Q: The target here is a tetratricopeptide repeat protein from Hymenobacter, and the binder is a 72-residue minibinder. Which surface of the target does the binder cover?
Target sequence: MSYNESQDCLGQAEAALSHGQYQQAAGQYEAVVTGLGPSAGPARPLTPQASLLVRDYATASRGQSAALARLGEMEAAESTLLTALSRLRGCISNLGTPAAGRAPLLTEYKLCFYALADCYFAGQRTEKLTAYVRRHAPEIQRWAQDLHLVRATPASN
Starting binder sequence: MDKKKKLLKDIKEIAKAFVEIRADVKTDDYSEESPEFYRFYSKVIKRLIRWFDKNNGFSDDEKEEILEILRQ

A: It covers a face built from the target's helices. The middle of that face is greasy and aromatic: L111, F113, Y114, A117 and F121, with L129, V133, A137 and I140 further along. Charged target residues are set around it, with R62, K110 and R134 positive and D118 negative. Two binder helices lie on this face. Helix 1 brings D10, E13, I14, F18 and I21, and helix 2 brings E36, F37, F40, Y41, V44, R47, L48 and W51. The structures are computed, and so are the outcomes: each substitution's effect is inferred from how a structure prediction model scores the interface, and nothing is measured.

Q: Start with E20K. Binder E20, on helix 1, hydrogen-bonds to the target's Q141 and rests against it. Does the substitution favour binding or disfavour it?

A: Neither, it seems; the mutant is predicted to bind about as well as the start, which stays the best design so far. K20 still lies against Q141 but loses the hydrogen bond. Q141 is polar and uncharged, so it probably has little preference between a negative and a positive partner.

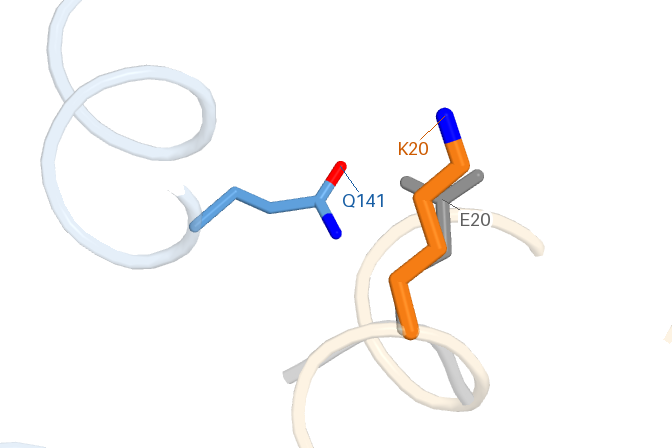
E20K on the binder, with the old side chain in gray, the new one in orange and the target's Q141 in blue. In every panel, a dashed line is a polar contact in that particular model; the description keeps to bonds found in a majority of the models.

Q: Now R47H, again on the starting design. Binder R47, on helix 2, forms a salt bridge with the target's D118 and packs against D118 and F121. Is the mutant a stronger binder than the best design so far, or a weaker one?

A: A weaker one, by prediction, so R47 stays. H47 keeps a hydrogen bond to D118, but the salt bridge and the contact with F121 are gone. The likely reason is that histidine is smaller than arginine and carries less positive charge to offer an acidic residue.

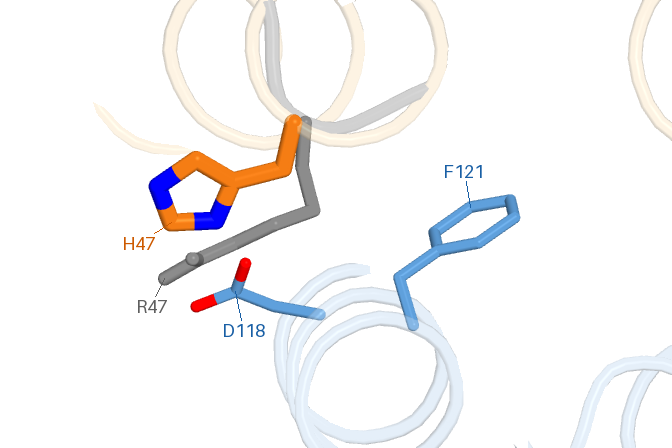
R47H on the binder, shown with the target's D118 and F121.

Q: Take I21G. Binder I21, on helix 1, packs against the target's K110, F113 and I140, and its backbone hydrogen-bonds to K110. Does the substitution disrupt the binder's association with the target?

A: Yes, association is predicted to be disrupted, and the starting design remains the best. The model settles on a different pose, in which G21 makes only slight contact with the target's A137 and P138. Glycine has no side chain to fill a greasy site, which probably explains much of the loss.

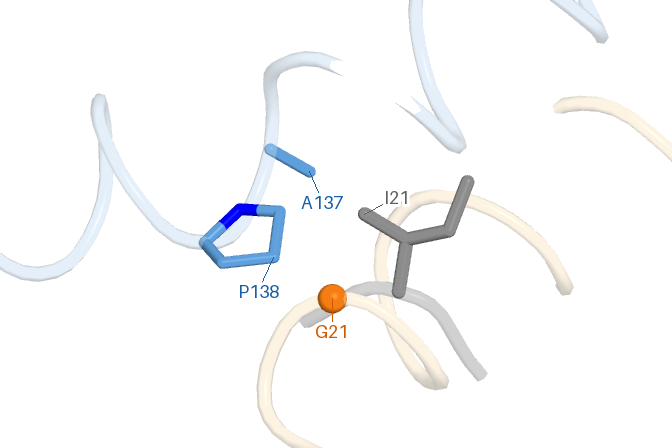
I21G, with the old binder laid onto the new pose and the target's A137 and P138 drawn.

Q: Rate T27I: helps, hurts, or neutral? Binder T27 sits near the end of helix 1 and only grazes the target's H148 and R151.

A: Neutral, as predicted, and T27 is kept. I27 makes an equally faint contact, now with R151 alone. A side chain that touches so little probably has little to gain or lose.

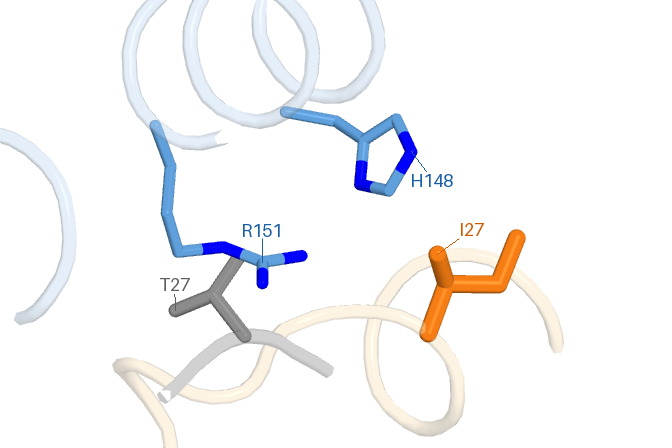
T27I, with the old binder laid onto the new pose and the target's H148 and R151 drawn.

Q: What about V44M? Binder V44, in the middle of helix 2, packs against the target's Y114 and A117. Would the substitution be a step backward for this binder?

A: Yes, predicted binding worsens, and by a large margin; V44 stays. Oddly, M44 touches more of the target, reaching D118 and F121 as well as Y114 and A117. Binder W51 does lose its packing on F121. The extra contacts don't explain the drop, though methionine may simply be too long for the space valine fills.

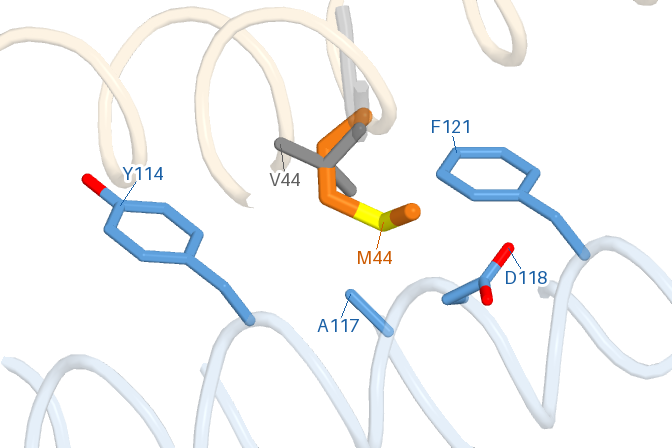
V44M on the binder, shown with the target's Y114, A117, D118 and F121.

Q: And F40Q? Binder F40, on helix 2, packs against the target's R62, L111 and A115. If you tried the substitution, what outcome for binding would you anticipate?

A: An improvement, according to the prediction, so F40Q is carried forward and the starting design plus F40Q becomes the best design so far. Q40 packs against L111 and Y114, giving up R62 and A115. Elsewhere, binder E13 now packs on the target's R134, while R47 no longer packs on D118. Charged residues lie near this spot, so a polar side chain may suit it better than an aromatic one.

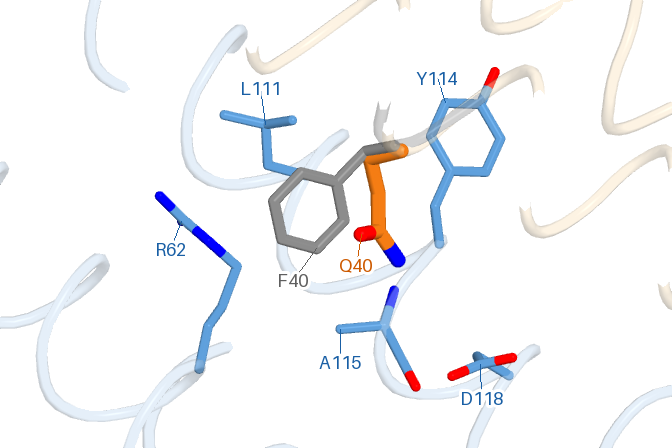
F40Q on the binder, shown with the target's R62, L111, Y114, A115 and D118.

Q: On that new best, combine E13P+I21F+Y30K. Binder E13 has a salt bridge with the target's R134, I21 packs against K110, F113 and I140, and Y30, in the loop, touches A103. Does the combination favour binding or disfavour it?

A: It is predicted to disfavour it strongly, and none of the three is kept. P13 only brushes V133 and R134, without the salt bridge. F21 still packs against K110, F113 and I140, and adds Y114. K30 has no steady contact. Proline tends to break helices, and here it stands within one, so it is a plausible culprit, but three changes made together can't be told apart.

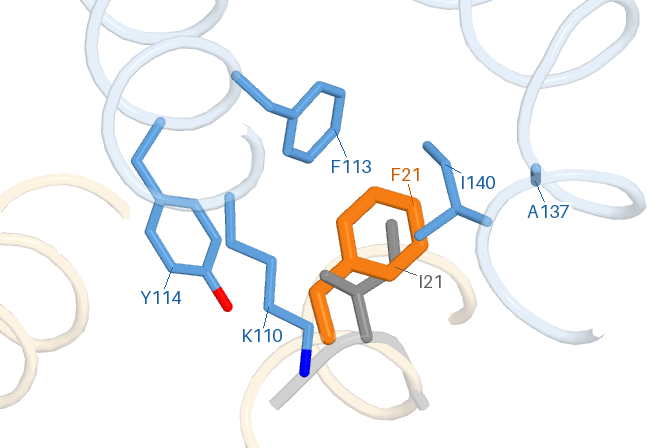
I21F on the binder, shown with the target's K110, F113, Y114, A137 and I140.

Q: Another triple: E13S+Y30F+L48H. E13 and Y30 make the contacts just described, and binder L48, on helix 2, packs against the target's F121. Is this mutant a stronger binder than the best design so far, or a weaker one?

A: A much weaker one, by prediction, so the best design stands. S13 loses the salt bridge with R134 and barely reaches V133, F30 has no steady contact, and H48 still packs on F121. Binder V44 also loses its contacts with A117 and F121. Serine is uncharged, so it can't pair with R134 as glutamate does, but how the blame divides among the three is unknown.

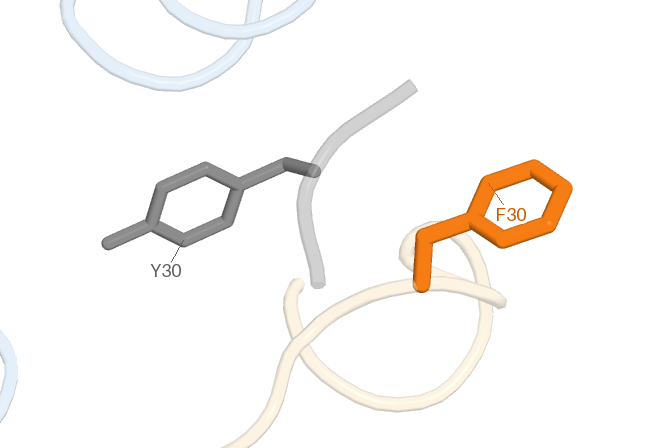
Y30F, with the old binder laid onto the new pose and no target residue close enough to be drawn.

Q: Consider Y41R alone. Binder Y41, on helix 2, packs against the target's Y114. Does the substitution disrupt the binder's association with the target?

A: Yes, association is predicted to be badly disrupted, and Y41 remains. R41 still packs on Y114, but the whole pose shifts: Q40 loses its packing on Y114 and K43 its packing on D118. Replacing an aromatic ring with a charged chain probably costs a good match to the target's own tyrosine.

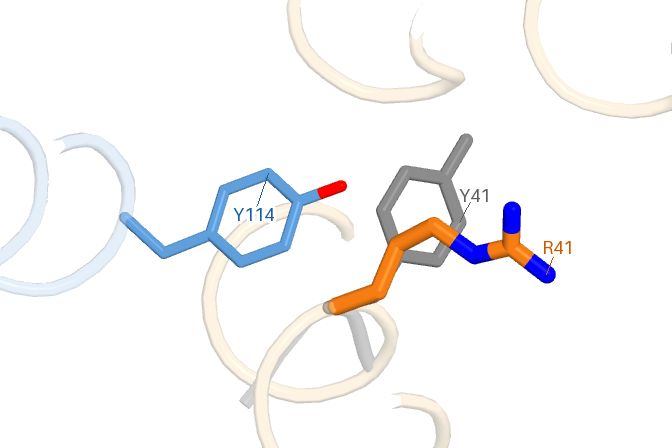
Y41R on the binder, shown with the target's Y114.

Q: Rate E20N+I21V+R47H, made together on the F40Q design: helps, hurts, or neutral? Here E20 barely meets the target's Q141, I21 packs against K110, F113 and I140, and R47 has its salt bridge with D118 and packs on F121.

A: Helps, by prediction. All three are carried forward, so the best design so far now has F40Q, E20N, I21V and R47H. N20 still barely meets Q141. V21 keeps its backbone hydrogen bond to K110 and its old packing, and adds Y114 and A137. H47 hydrogen-bonds to D118 and keeps F121, and binder Q40 gains a hydrogen bond to D118. Valine is still greasy enough for its site, but the gain belongs to the set, since no mutant separates the three.

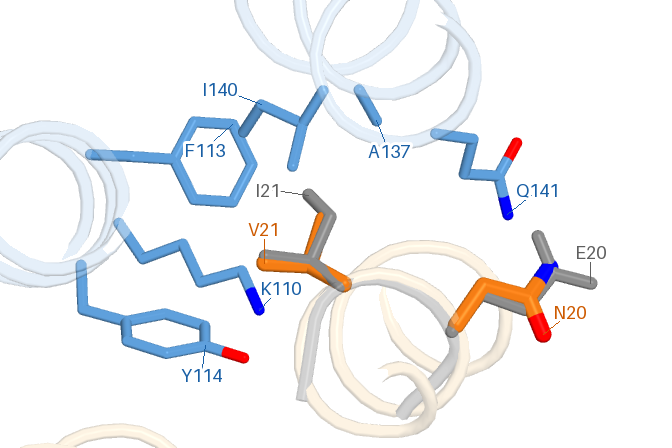
I21V and E20N on the binder, shown with the target's K110, F113, Y114, A137, I140 and Q141.

Q: The surroundings have changed, so try V44M again. V44 now packs against the target's Y114, D118 and F121. Would it be a step backward for this binder?

A: Yes, predicted binding again worsens by a large margin, and V44 is kept. M44 packs on Y114, A117 and D118 but not F121, and binder Q40 loses its hydrogen bond to D118. The result repeats in a second background, which fits the idea that methionine is too large here.

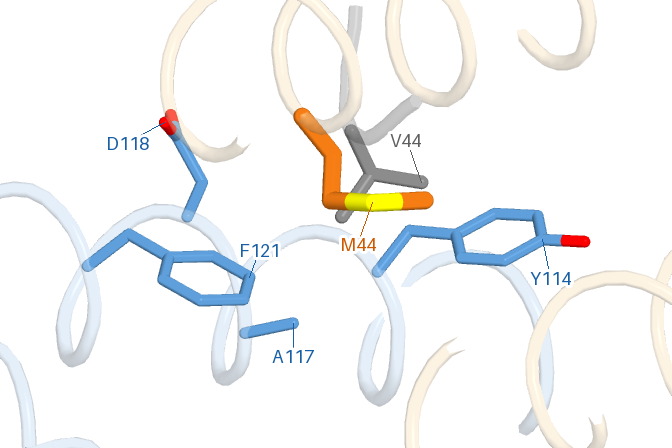
V44M on the binder, shown with the target's Y114, A117, D118 and F121.

Q: If you tried F37V, what outcome for binding would you anticipate? Binder F37, on helix 2, packs against the target's K110, L111 and Y114.

A: A decline is predicted, so F37 stays. V37 keeps only L111. Two polar contacts also go: binder E36's salt bridge with R62 and Q40's hydrogen bond to D118. Valine is smaller and has no ring, so it likely covers too little of this patch.

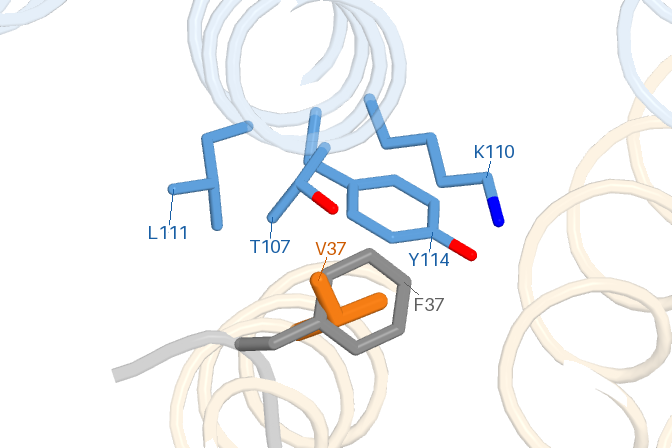
F37V on the binder, shown with the target's T107, K110, L111 and Y114.

Q: Y41R can be retried on this best design too, where Y41 still packs against the target's Y114. Does it favour binding or disfavour it?

A: It is predicted to disfavour it strongly, and Y41 stays. This time the model can't place R41 against the target with any confidence, so there are no new contacts to interpret. The loss still fits a site that wants an aromatic residue rather than a charge.

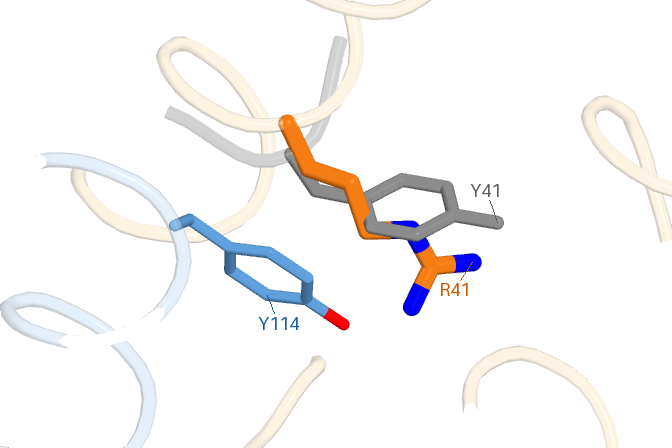
Y41R, with the variant laid onto the earlier design's pose and the target's Y114 drawn.

Q: Now I14V. Binder I14, on helix 1, packs against the target's L129, T130 and V133. Is the mutant a stronger binder than the best design so far, or a weaker one?

A: Neither; it is predicted to bind equivalently, and I14 is retained. V14 keeps T130 and V133 but loses L129. Both side chains are greasy and branched, and the difference in size seems small enough to tolerate.

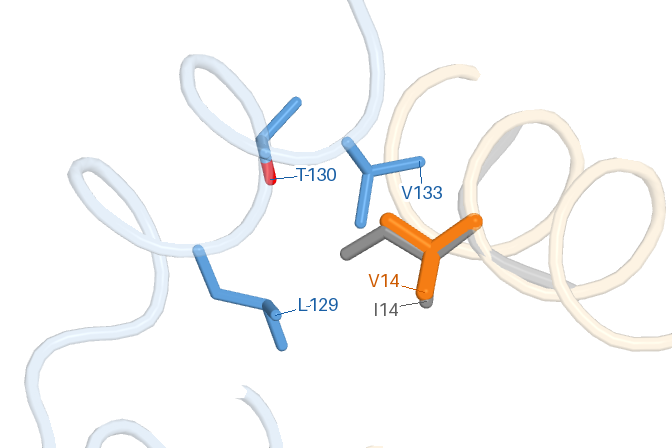
I14V on the binder, shown with the target's L129, T130 and V133.

Q: L48E puts a charge on helix 2, where binder L48 packs against the target's F121. Does it disrupt the binder's association with the target?

A: Yes, association is predicted to be severely disrupted, and L48 stays. E48 still lies against F121, but V44 loses its contact with that residue and Q40 its hydrogen bond to D118. A negative charge is a poor partner for a greasy ring, and the target's acidic D118 is part of the same surface.

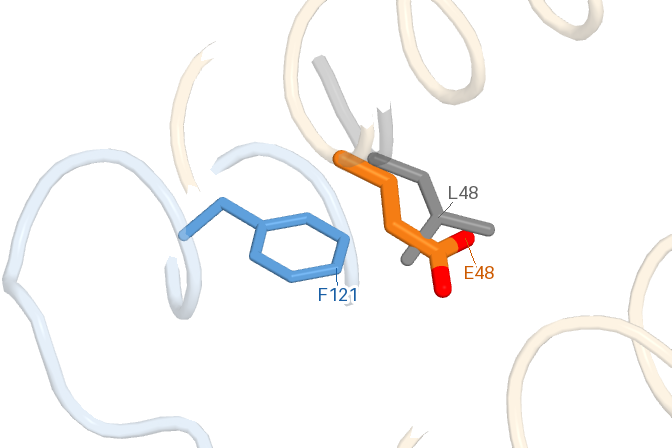
L48E on the binder, shown with the target's F121.

Q: Methionine has been tried at 44, so what about something smaller? Rate V44A: helps, hurts, or neutral? V44 packs against the target's Y114, D118 and F121.

A: Hurts, by prediction, though less than methionine does, so V44 remains. A44 touches only Y114. Alanine is probably too small to fill the space.

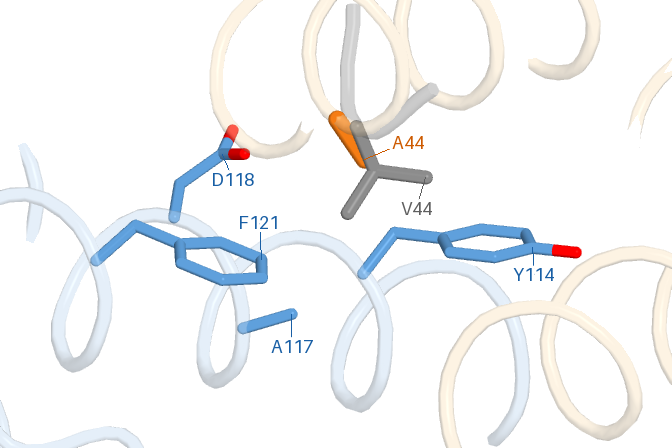
V44A on the binder, shown with the target's Y114, A117, D118 and F121.

Q: Would Y30E be a step backward for this binder? In the best design so far, loop residue Y30 has no steady contact with the target.

A: No, more like standing still: predicted binding is about the same, and Y30 is kept. E30 has no steady contact either, so the change of charge has little to act on.

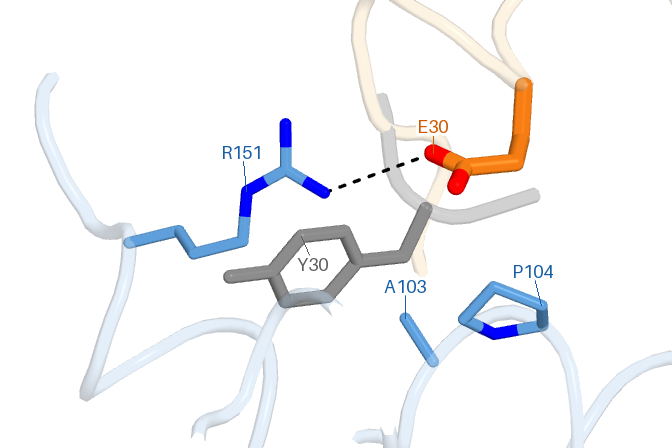
Y30E, with the old binder laid onto the new pose and the target's A103, P104 and R151 drawn.

Q: Try L7K+A17G+Y41R. Binder L7 has no steady contact, A17 only grazes the target's V133 and A137, and Y41 packs on Y114. What outcome for binding would you anticipate?

A: A steep decline is predicted, and none of the three is adopted. The model has no confidence in where any of the new residues sit. Y41R does similar harm alone, so it may account for much of this, but the shares of L7K and A17G remain unknown.

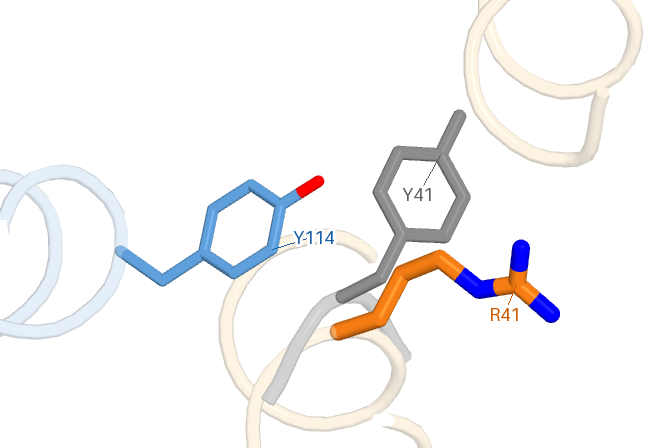
Y41R on the binder, shown with the target's Y114.

Q: Finally for this set of substitutions, D10L+Y30L+Q40F. Binder D10 has a salt bridge with the target's R134 and packs on T130, Y30 has no steady contact, and Q40 packs on L111 and Y114 and hydrogen-bonds to D118. Does the combination favour binding or disfavour it?

A: Neither, it seems; predicted binding is about the same, and the best design is unchanged. L10 keeps T130 without the salt bridge, L30 still has no steady contact, and F40 returns to R62, L111 and A115. Greasy contact may offset the lost polar links, or separate effects may cancel; the combination can't say which.

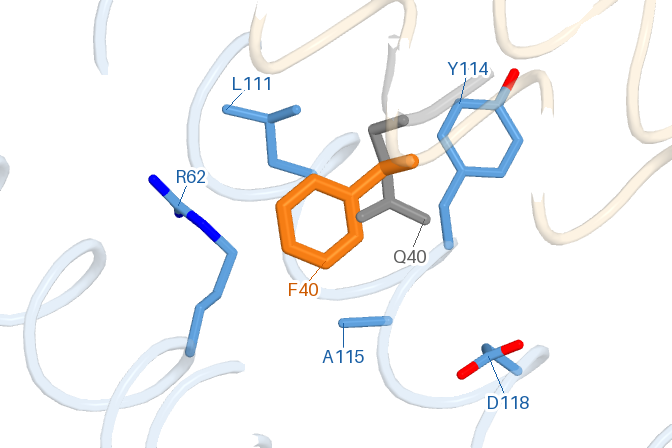
Q40F on the binder, shown with the target's R62, L111, Y114, A115 and D118.

Q: So which design is best overall?

A: The one with E20N, I21V, F40Q and R47H, which is predicted to bind better than the start.
Final binder sequence: MDKKKKLLKDIKEIAKAFVNVRADVKTDDYSEESPEFYRQYSKVIKHLIRWFDKNNGFSDDEKEEILEILRQ

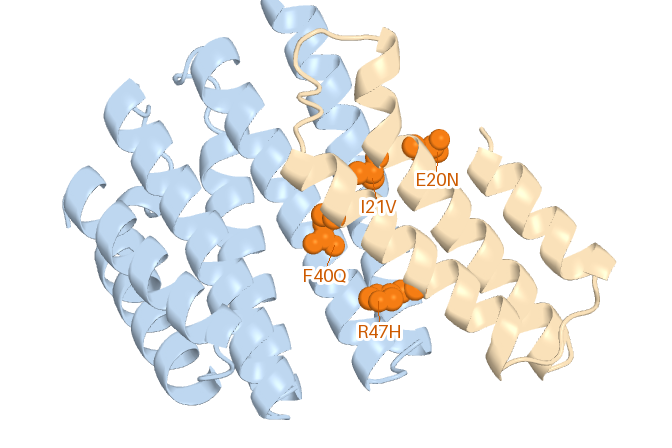
The whole final complex, with the target in pale blue, the binder in pale orange and the side chains that differ from the start as orange spheres.

Q: What does this target want from a binder?

A: The predictions favor a greasy, well-fitted stripe along helix 2. Position 37 should keep phenylalanine over valine against the target's L111 and Y114, and 41 should stay aromatic against Y114, since arginine fails there each time. Position 44 wants valine, as methionine and alanine both lose. Position 48 should stay greasy against F121: glutamate alone is very costly, and histidine appears only in a failing triple. On helix 1, position 21 needs a side chain, and valine or isoleucine serves, while 14 accepts either of those two.

Q: And the polar positions?

A: Hold them with more doubt. At 47, a residue that can engage the target's D118 makes sense, but histidine loses alone in the start and sits in a winning set later. At 40, glutamine beats phenylalanine once, yet the reversal inside a triple costs nothing visible. Keeping E13 opposite R134 is prudent, though its replacements were only tried in combinations. Positions 20, 27 and 30 look permissive. Above all, avoid charge at 41 and 48, a poor fit at 44, and glycine at 21.